The target was ribosomal silencing factor RsfS from Synergistales.

Target sequence: MNILKEDLVRRYGWIPKVLASKKAKDIISIDISEVSGFADVFFITSSISDAHMKALLDIVTEALDERHVEYIVEGKNSNLWRLIDCGDVIIHIFSSEGREFYNLERIWGDAPQLQYDEDGEILSTASVC

Starting antibody Fv, numbered sequentially along each chain: VH: EVQLVQSGAEVKKPGASVKVSCKASGYTSADVYMHWVRQAPGQGLEWIGYIFLFNGDTTYRRKFQGRVTMTADTSTSTVYMELSSLRSEDTAVYYCARLSLSSGAFDYWGQGTLVTVSS VL: DVQVTQSPSSLSASVGDRVTITCRSSQSLSESLASKLLSWYLHKPGKAPQLLIYEASKRASGVPDRFSGSGSGTDFTLTISSLQPEDFATYYCQQMGPDYSTFGQGTKVEIK

Structure prediction before any mutation:
């Protein structure tokens, strides 16, 4: 059973807002709860530089620390792909090149996706209504 | 710490199939891809293909297309590689290897499984 | 498919020697991706391969600083600045692509 939009916003809506506060590019969420045994939701975003990728990792992990959420970081030294595993949620930070190369969106193309604007709010689309 | 433990050595006749298992100590979200690599006697390393662990999608090197099948059982943290229509040149040590997100490379390898194909 | 060619296929050296192994890819990905997806491994008989270098020039955890990698585009080099007894092995470069991975044919480093 896929996650209701209201529950997604209630439980995880702070994530895209934290990412947007550091000017993350192209923020999306993918509901993988019906197709994955590992997690319920991916958040995927792009950085514009290696320094920006590190800054995005830092602000997300600081926000997780403040919330007392346990997490594991993978790829903390990668310039293509870093991820933060919070259990039910996995946050993926790519360079534009890494995002195109690994192409997680296409692999999960049948799963429900939402796009987020520069304030971290869900973009109004037909899939939202 | 990831450990990859493979099934034991196999002896097969030409035309048979072999199924090699690779059990991880546990899967995490970092276990995105599992690859298989072999080394025939006196030869170099040869990549066979991978399985994407989140949804089971596979990609195989062209020479193995149609003879190899990779599957995963996430409930047992085990990946399988089956090679069919075996020939003597398929005699090799077969390795599973995990792709690391931090390096983009194979940082963890199974101990290897010797498959011998002899008439 | 991309092919990767190593040179030399074998060499003889003594402890303390400087060794250089080259790897040439038949076609590159974008220049930024090619280096980020180029790796070097050490392999000894009866053992699993061991990652030495990733992203063309970054040492894997626990790898001594006598190992260094360089290069970009289609041409890459592994250098061992002073061979140790444990370094006599076969070395492989690897190019990762979107739908493939290709190993060089290997370079066997033997004791003189």
């Amino acid at each position: 059973m896929n996650i209701l939009k209201e529950d997604l916003v209630r439980r995880y809506g702070w994530i895209p807002k934290v990412l947007a506060s550091k000017k993350a590019k192209d923020i999306i969420s993918i509901d993988i709860s019906e197709v994955s045994g590992f997690a319920d939701v991916f958040f995927i975003t792009s950085s514009i530089s290696d320094a920006h990728m590190k800054a995005l990792l830092d602000i997300v992990t600081e926000a997780l620390d403040e919330r007392h959420v346990e997490y594991i970081v993978e790829g903390k030294n990668s310039n293509l792909w870093r991820l933060i595993d919070c259990g039910d949620v996995i946050i993926h930070i790519f360079s534009s090149e890494g995002r195109e190369f690994y192409n997680l969106e296409r692999i999960w193309g049948d799963a429900p996706q939402l796009q987020y604007d520069e304030d971290g709010e869900i973009l109004s689309t037909a899939s939202v209504c | 710490e990831v450990q990859l433990v493979q099934s034991g050595a196999e002896v097969k006749k030409p035309g048979a199939s072999v199924k090699v298992s690779c059990k991880a100590s546990g899967y995490t979200s970092a276990d995105v891809y599992m690859h298989w690599v072999r080394q025939a006697p006196g030869q170099g390393l040869e990549w066979i293909g991978y399985i994407f662990l989140f949804n089971g999608d596979t990609t195989y090197r062209r020479k193995f297309q149609g003879r190899v099948t990779m599957t995963a059982d996430t409930s047992t943290s085990t990946v399988y590689m089956e090679l069919s229509s075996l020939r003597s040149e398929d005699t090799a040590v077969y390795y599973c290897a995990r792709l690391s997100l931090s390096s983009g490379a194979f940082d963890y390898w199974g101990q290897g499984t010797l498959v011998t194909v002899s008439s | 498919d991309v092919q990767v060619t190593q040179s030399p296929s074998s060499l003889s050296a003594s402890v303390g020697d400087r060794v250089t192994i080259t790897c040439r890819s038949s076609q590159s990905l974008s220049e930024s991706l090619a280096s980020k997806l180029l790796s070097w491994y050490l392999h000894k008989p009866g053992k699993a391969p061991q990652l030495l270098i990733y992203e063309a020039s970054k040492r894997a955890s626990g790898v001594p600083d006598r190992f260094s990698g360089s290069g970009s585009g289609t041409d890459f080099t592994l250098t061992i600045s002073s061979l140790q007894p444990e370094d006599f092995a076969t070395y492989y470069c690897q190019q990762m692509g979107p739908d493939y991975s290709t190993f060089g044919q290997g370079t066997k480093v033997e004791i003189k």

Every structure and binding effect described here was predicted by computation, not measured.

## Light-chain S32Y/L33F/K36M

Three CDR-L1 residues changed together. Ser32 had hydrogen-bonded to target Glu97, Leu33 had grazed target Leu80, Glu97 and Phe101, and Lys36 had rested on Leu80 while forming a salt bridge with Glu97. The variant scored below the start, which remained the working design. No reliable pose emerged. Losing both polar partners of Glu97 was a plausible cause, though no mutation was isolated.

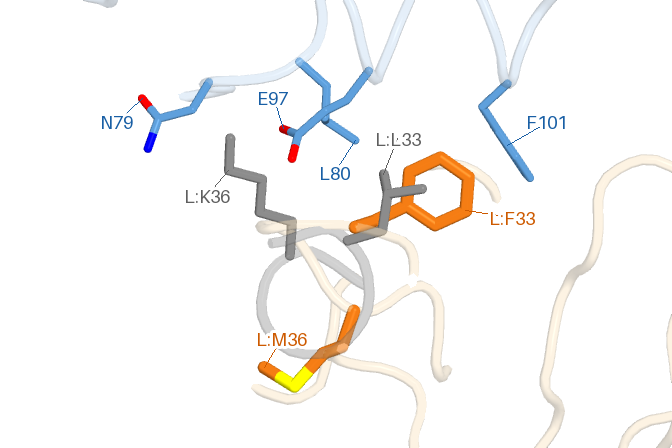
Light-chain K36M and L33F near target Asn79, Leu80, Glu97 and Phe101, with old side chains gray, new ones orange and target residues blue. These views use one predicted model apiece and draw its polar contacts as dashes; the text counts only contacts that most of the models share.

## Heavy-chain L101G

Leu101 in CDR-H3, which lay against target Trp81, became glycine. This ranked lower than the working design, and the binder could not be placed with confidence. Glycine probably left the indole ring uncovered and may also have loosened the loop.

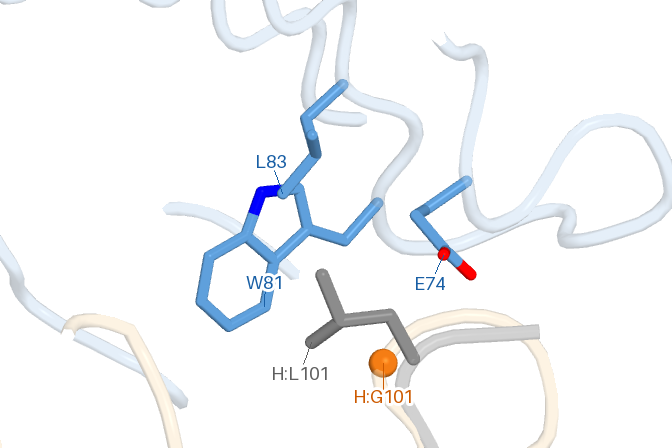
Heavy-chain L101G laid onto the earlier design's pose, with target Glu74, Trp81 and Leu83.

## Heavy-chain S102H with light-chain L37I/P98N

Heavy-chain Ser102 in CDR-H3 had sat against target Gly75. Light-chain Leu37 in CDR-L1 had contacted target Leu80 and Phe101, and light-chain Pro98 in CDR-L3 had also met Phe101. Replacing all three gave a lower-ranking variant with an uncertain pose. Histidine may have crowded the target loop, or the light-chain mutations may have spoiled the nonpolar fit around Phe101.

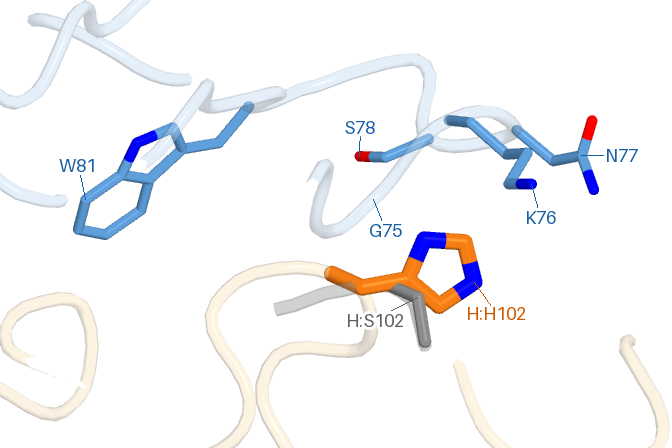
Heavy-chain S102H beside target Gly75, Lys76, Asn77, Ser78 and Trp81.

## Heavy-chain L99F

Phenylalanine replaced Leu99, a CDR-H3 residue with no consistent target contact. The variant scored above the working design and took its place. Phe99 packed against target Tyr102, suggesting that the larger ring spanned a gap leucine could not. Elsewhere, light-chain Ser30 gained a hydrogen bond to target Glu97, and heavy-chain Ser102 eased off target Gly75.

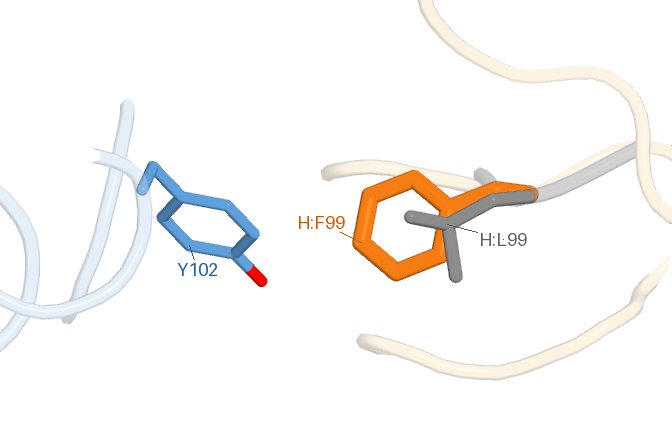
Heavy-chain L99F with target Tyr102.

## Light-chain E31F

Glu31 in CDR-L1, which had no stable contact with the target, became phenylalanine. The result ranked lower and yielded no trustworthy pose. Direct contacts did not explain the drop, although trading a charge for a bulky hydrophobic ring might have disturbed the loop.

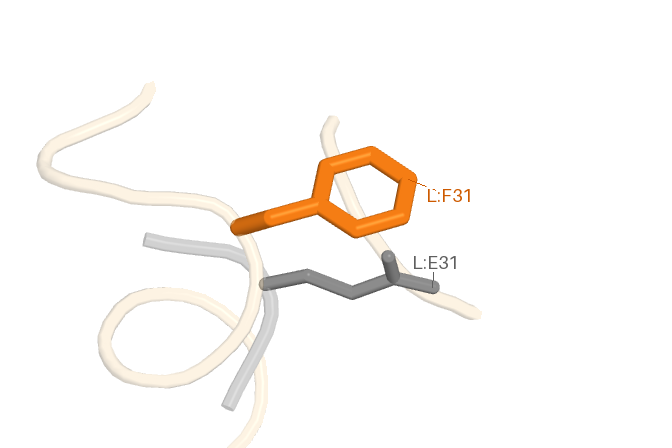
Light-chain E31F, with no target residue near enough to be drawn.

## Light-chain S30K

This mutation put lysine in place of CDR-L1 Ser30, a hydrogen-bond partner of target Glu97. It scored about level with the working design and was not kept. Lys30 only brushed Glu97, so the opposite charges produced no steady salt bridge in the model.

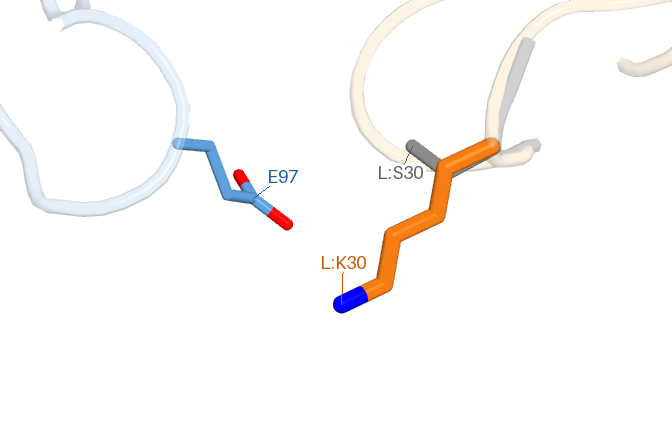
Light-chain S30K with target Glu97.

## Heavy-chain L53I

Leu53 in CDR-H2, in only marginal contact with target Phe38, was exchanged for isoleucine. The variant scored far below the working design and had no dependable pose. So faint a contact could hardly account for this. Isoleucine branches closer to the backbone, which may have distorted the loop.

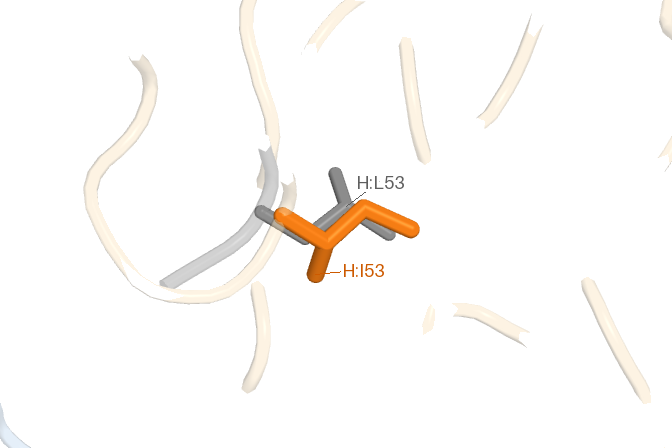
Heavy-chain L53I, with no target residue within drawing distance.

## Heavy-chain A30T

Ala30 in CDR-H1 had lain against target Glu74 and was changed to threonine. This variant ranked higher and became the working design. Thr30 kept the same partner. Heavy-chain Leu101 gained a backbone hydrogen bond to target Ser78, light-chain Leu29 met target Phe101, and heavy-chain Tyr27 lost its packing with target Phe38. The benefit may have come from a small resettling of the whole interface.

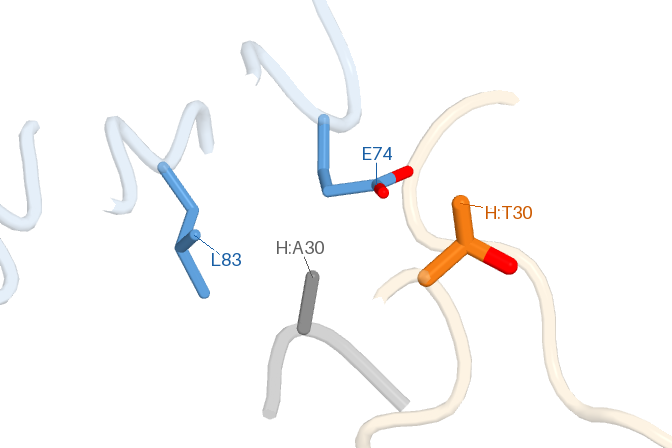
Heavy-chain A30T with target Glu74 and Leu83.

## Heavy-chain D31F/Y33F/G104S

Neither Asp31 in CDR-H1 nor Gly104 in CDR-H3 had held a lasting target contact, while Tyr33 in CDR-H1 had leaned on target Trp81. The triple variant scored above the working design, and all three mutations were carried forward.

Phe31 settled among target Phe42, Trp81, Leu83, Ile90 and His92, a largely hydrophobic patch of strand residues. Phe33 stayed on Trp81, and Ser104 skimmed target Leu80 and Tyr102. Heavy-chain Thr30 and Phe54 picked up target Phe38 and Ile32, respectively. The heavy chain also lost packing from Val32 to target Trp81 and from Phe52 to target Trp108, along with the backbone hydrogen bond from Phe54 to target Ser36. Covering the patch with an aromatic ring seemed the likeliest benefit, but D31F was never tested alone.

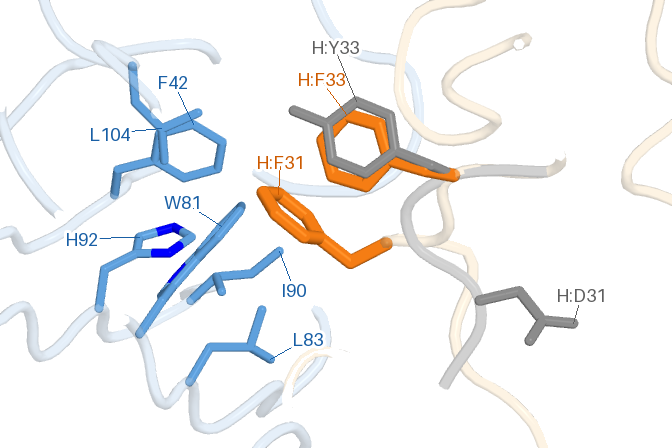
Heavy-chain D31F and Y33F, with the old binder laid onto the new pose, among target Phe42, Trp81, Leu83, Ile90, His92 and Leu104.

## Heavy-chain F52T

Phe52 in CDR-H2, by now only grazing target Trp108, became threonine. The mutation ranked lower and was dropped. Thr52 found no steady partner. Heavy-chain Ser104 gained a hydrogen bond to target Tyr102, but heavy-chain Thr30 left target Phe38 and light-chain Ser32 lost its bond to target Glu97. A small polar residue may have given the neighbouring loops too little support.

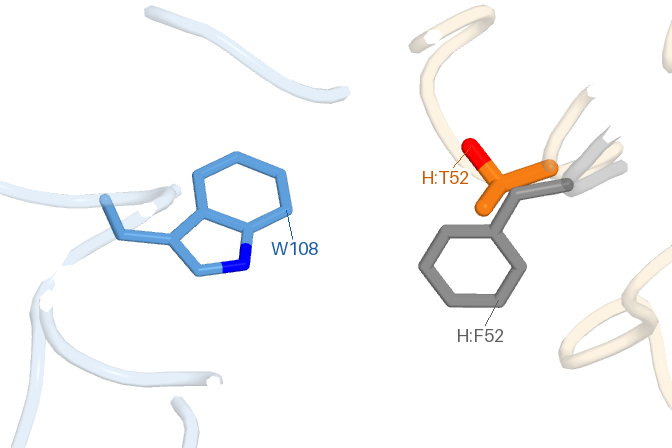
Heavy-chain F52T with target Trp108.

## Heavy-chain S102R/S104T with light-chain P98T

In CDR-H3, Ser102 had skirted the target loop from Gly75 to Ser78, and Ser104 had lightly touched target Leu80 and Tyr102. Light-chain Pro98 had rested against target Phe101. With all three mutated, the design ranked far lower, and its pose was unresolved. As in the earlier variant at heavy-chain 102 and light-chain 98, added bulk or loss of the proline could have been responsible, and S104T may have contributed.

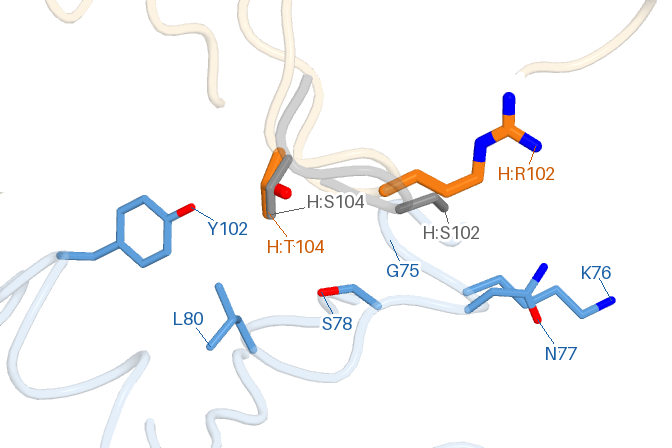
Heavy-chain S102R and S104T near target Gly75 to Ser78, Leu80 and Tyr102.

## Heavy-chain F52L

Leucine was next to replace CDR-H2 Phe52, with its glancing contact to target Trp108. The variant scored above the working design and was adopted. Leu52 likewise only grazed Trp108, but heavy-chain Phe31 now reached target Leu104. Taken with the threonine result, this suggested that the position needed hydrophobic bulk, and that leucine supplied it while letting Phe31 seat more fully.

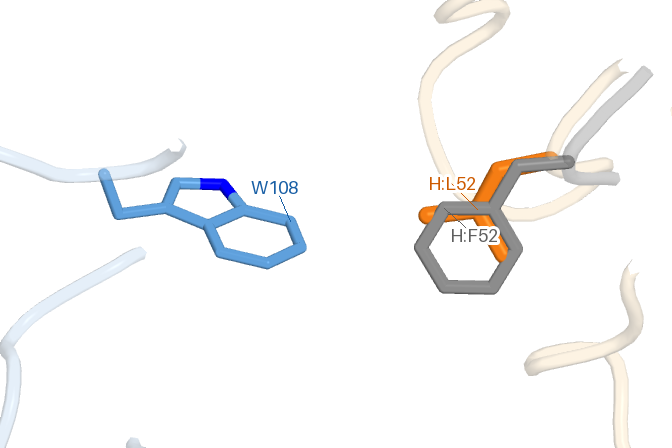
Heavy-chain F52L with target Trp108.

## Heavy-chain S29R

Ser29 in CDR-H1 had contacted target Glu74 and Asp85, hydrogen-bonding to the latter. Arginine left the ranking essentially unchanged and was not retained. Arg29 formed a salt bridge with Asp85, lay against target Phe38 and hydrogen-bonded to the target backbone at Phe38 and Gly87. Heavy-chain Val32 and Phe54 also gained contacts. However, heavy-chain Tyr27 left target Ile72, and heavy-chain Phe31 left target Phe42 and Trp81, so the gains and losses apparently cancelled.

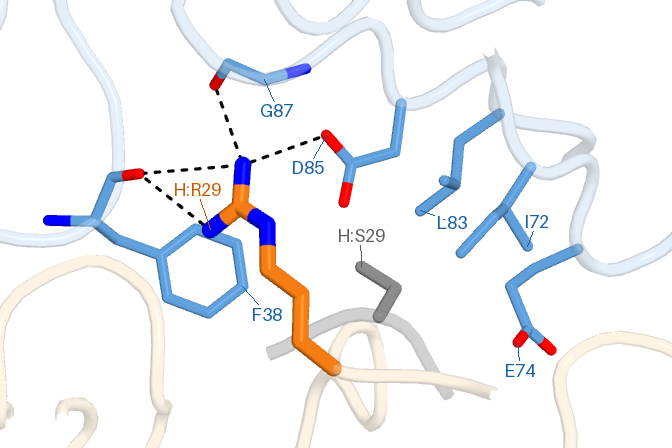
Heavy-chain S29R among target Phe38, Ile72, Glu74, Leu83, Asp85 and Gly87.

## Heavy-chain D57G

Asp57 in CDR-H2, just within reach of target Ile107, became glycine. The variant scored on a par with the working design, which stayed in place. Gly57 made no regular target contact, and heavy-chain Tyr27 came away from target Ile72. The aspartate seemed to contribute little.

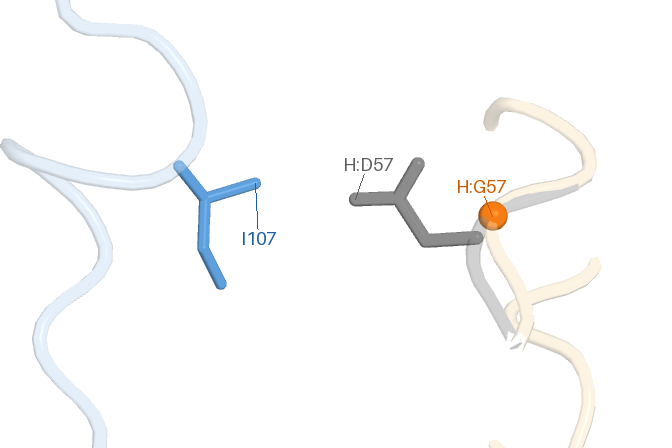
Heavy-chain D57G with target Ile107.

## Light-chain G97N

Asparagine replaced Gly97 in CDR-L3, which had faintly touched target Phe101. The ranking hardly moved, and the mutation was set aside. Asn97 stayed on the fringe of Phe101. A salt bridge appeared between light-chain Asp99 and target Arg106, but such pairs often add little when exposed to water, as this one may have been.

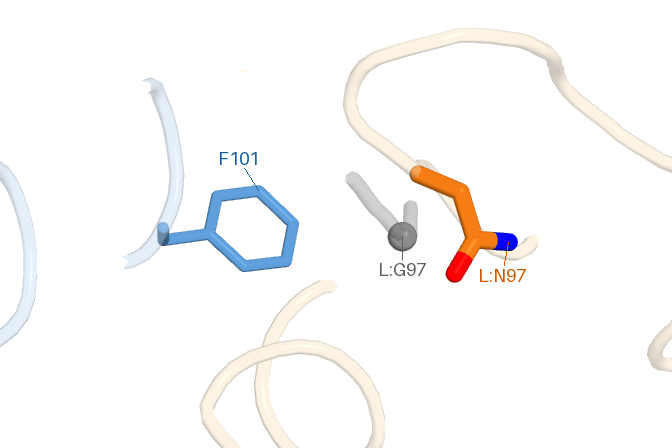
Light-chain G97N with target Phe101.

## Light-chain L33F

Leu33 in CDR-L1, by this stage packed against target Leu80, Glu97 and Phe101, was changed to phenylalanine on its own. It ranked about even with the working design and was not carried forward. Phe33 kept those partners and added target Gly98. This tolerance pointed to S32Y or K36M as the trouble in the first variant, although the surrounding design had since changed.

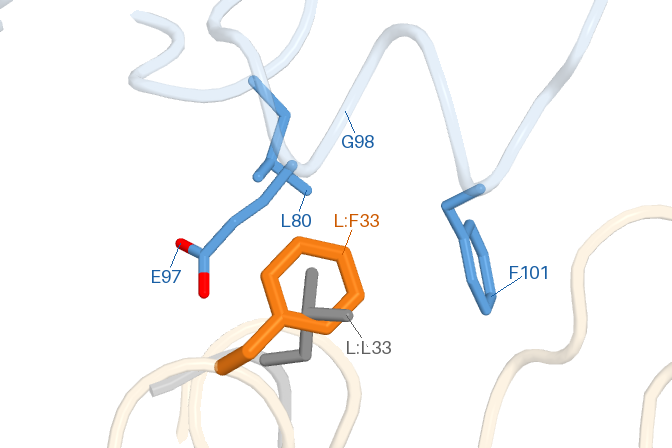
Light-chain L33F with target Leu80, Glu97, Gly98 and Phe101.

## Light-chain S30V

Ser30 in CDR-L1, now only weakly in touch with target Glu97, became valine. The variant scored much the same, so the working design stood. Val30 had no persistent target contact. Together with the lysine result, this suggested that the serine hydroxyl was dispensable.

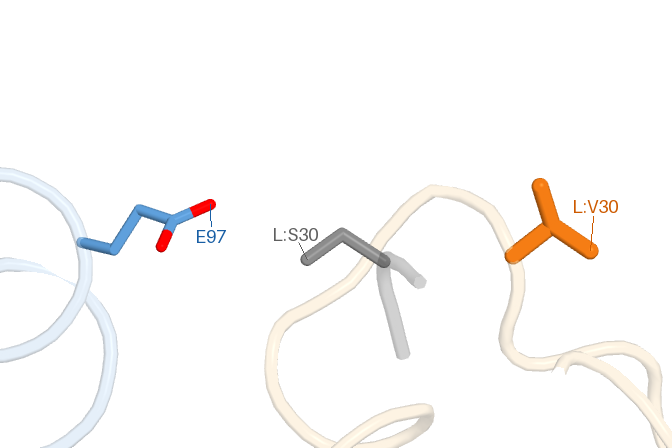
Light-chain S30V with target Glu97.

## The final design and what the target favored

The best design carried heavy-chain A30T/D31F/Y33F/F52L/L99F/G104S with the original light chain. It ranked far higher than the start, and its interface was predicted with confidence.

Final sequence: VH: EVQLVQSGAEVKKPGASVKVSCKASGYTSTFVFMHWVRQAPGQGLEWIGYILLFNGDTTYRRKFQGRVTMTADTSTSTVYMELSSLRSEDTAVYYCARFSLSSSAFDYWGQGTLVTVSS VL: DVQVTQSPSSLSASVGDRVTITCRSSQSLSESLASKLLSWYLHKPGKAPQLLIYEASKRASGVPDRFSGSGSGTDFTLTISSLQPEDFATYYCQQMGPDYSTFGQGTKVEIK

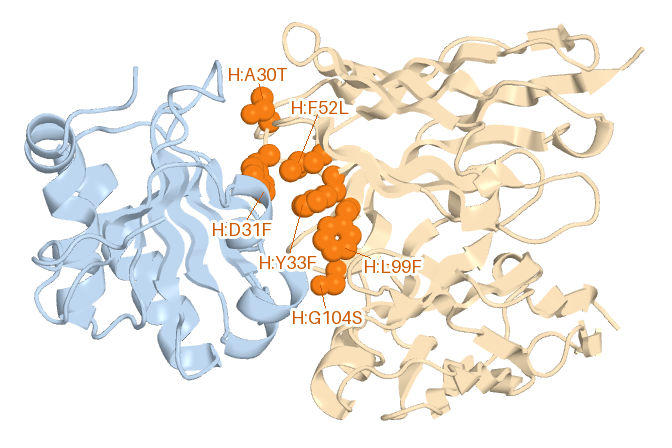
The whole final complex, with the target pale blue, the binder pale orange and side chains that differ from the start as orange spheres.

The predictions favored hydrophobic heavy-chain residues over the target's strands and adjoining helix. Heavy-chain Phe31 lay against target Phe42, Trp81, Leu83, Ile90, His92, Leu104 and Trp108, while heavy-chain Phe54 covered an overlapping surface extending to target Ile32 and Ala39. Heavy-chain Phe33 and Leu101 both met target Trp81, and an aromatic ring at heavy-chain 99 reached target Tyr102. Threonine at heavy-chain 30 and leucine at 52 were also preferred, probably for indirect reasons.

Polar partners met the target's acidic residues: heavy-chain Ser29 for Asp85, heavy-chain Arg98 for Glu74, and light-chain Ser32 and Lys36 for Glu97. Nonpolar light-chain Leu33, Leu37 and Pro98 surrounded target Phe101, with phenylalanine tolerated at 33.

The predictions disfavored glycine at heavy-chain 101, threonine at 52 and especially isoleucine at 53, as well as phenylalanine at light-chain 31. They also disfavored combinations that removed both partners of target Glu97, or that enlarged heavy-chain Ser102 while replacing light-chain Pro98. Extra salt bridges brought no clear gain in predicted binding, and having little target contact did not make a residue safe to change.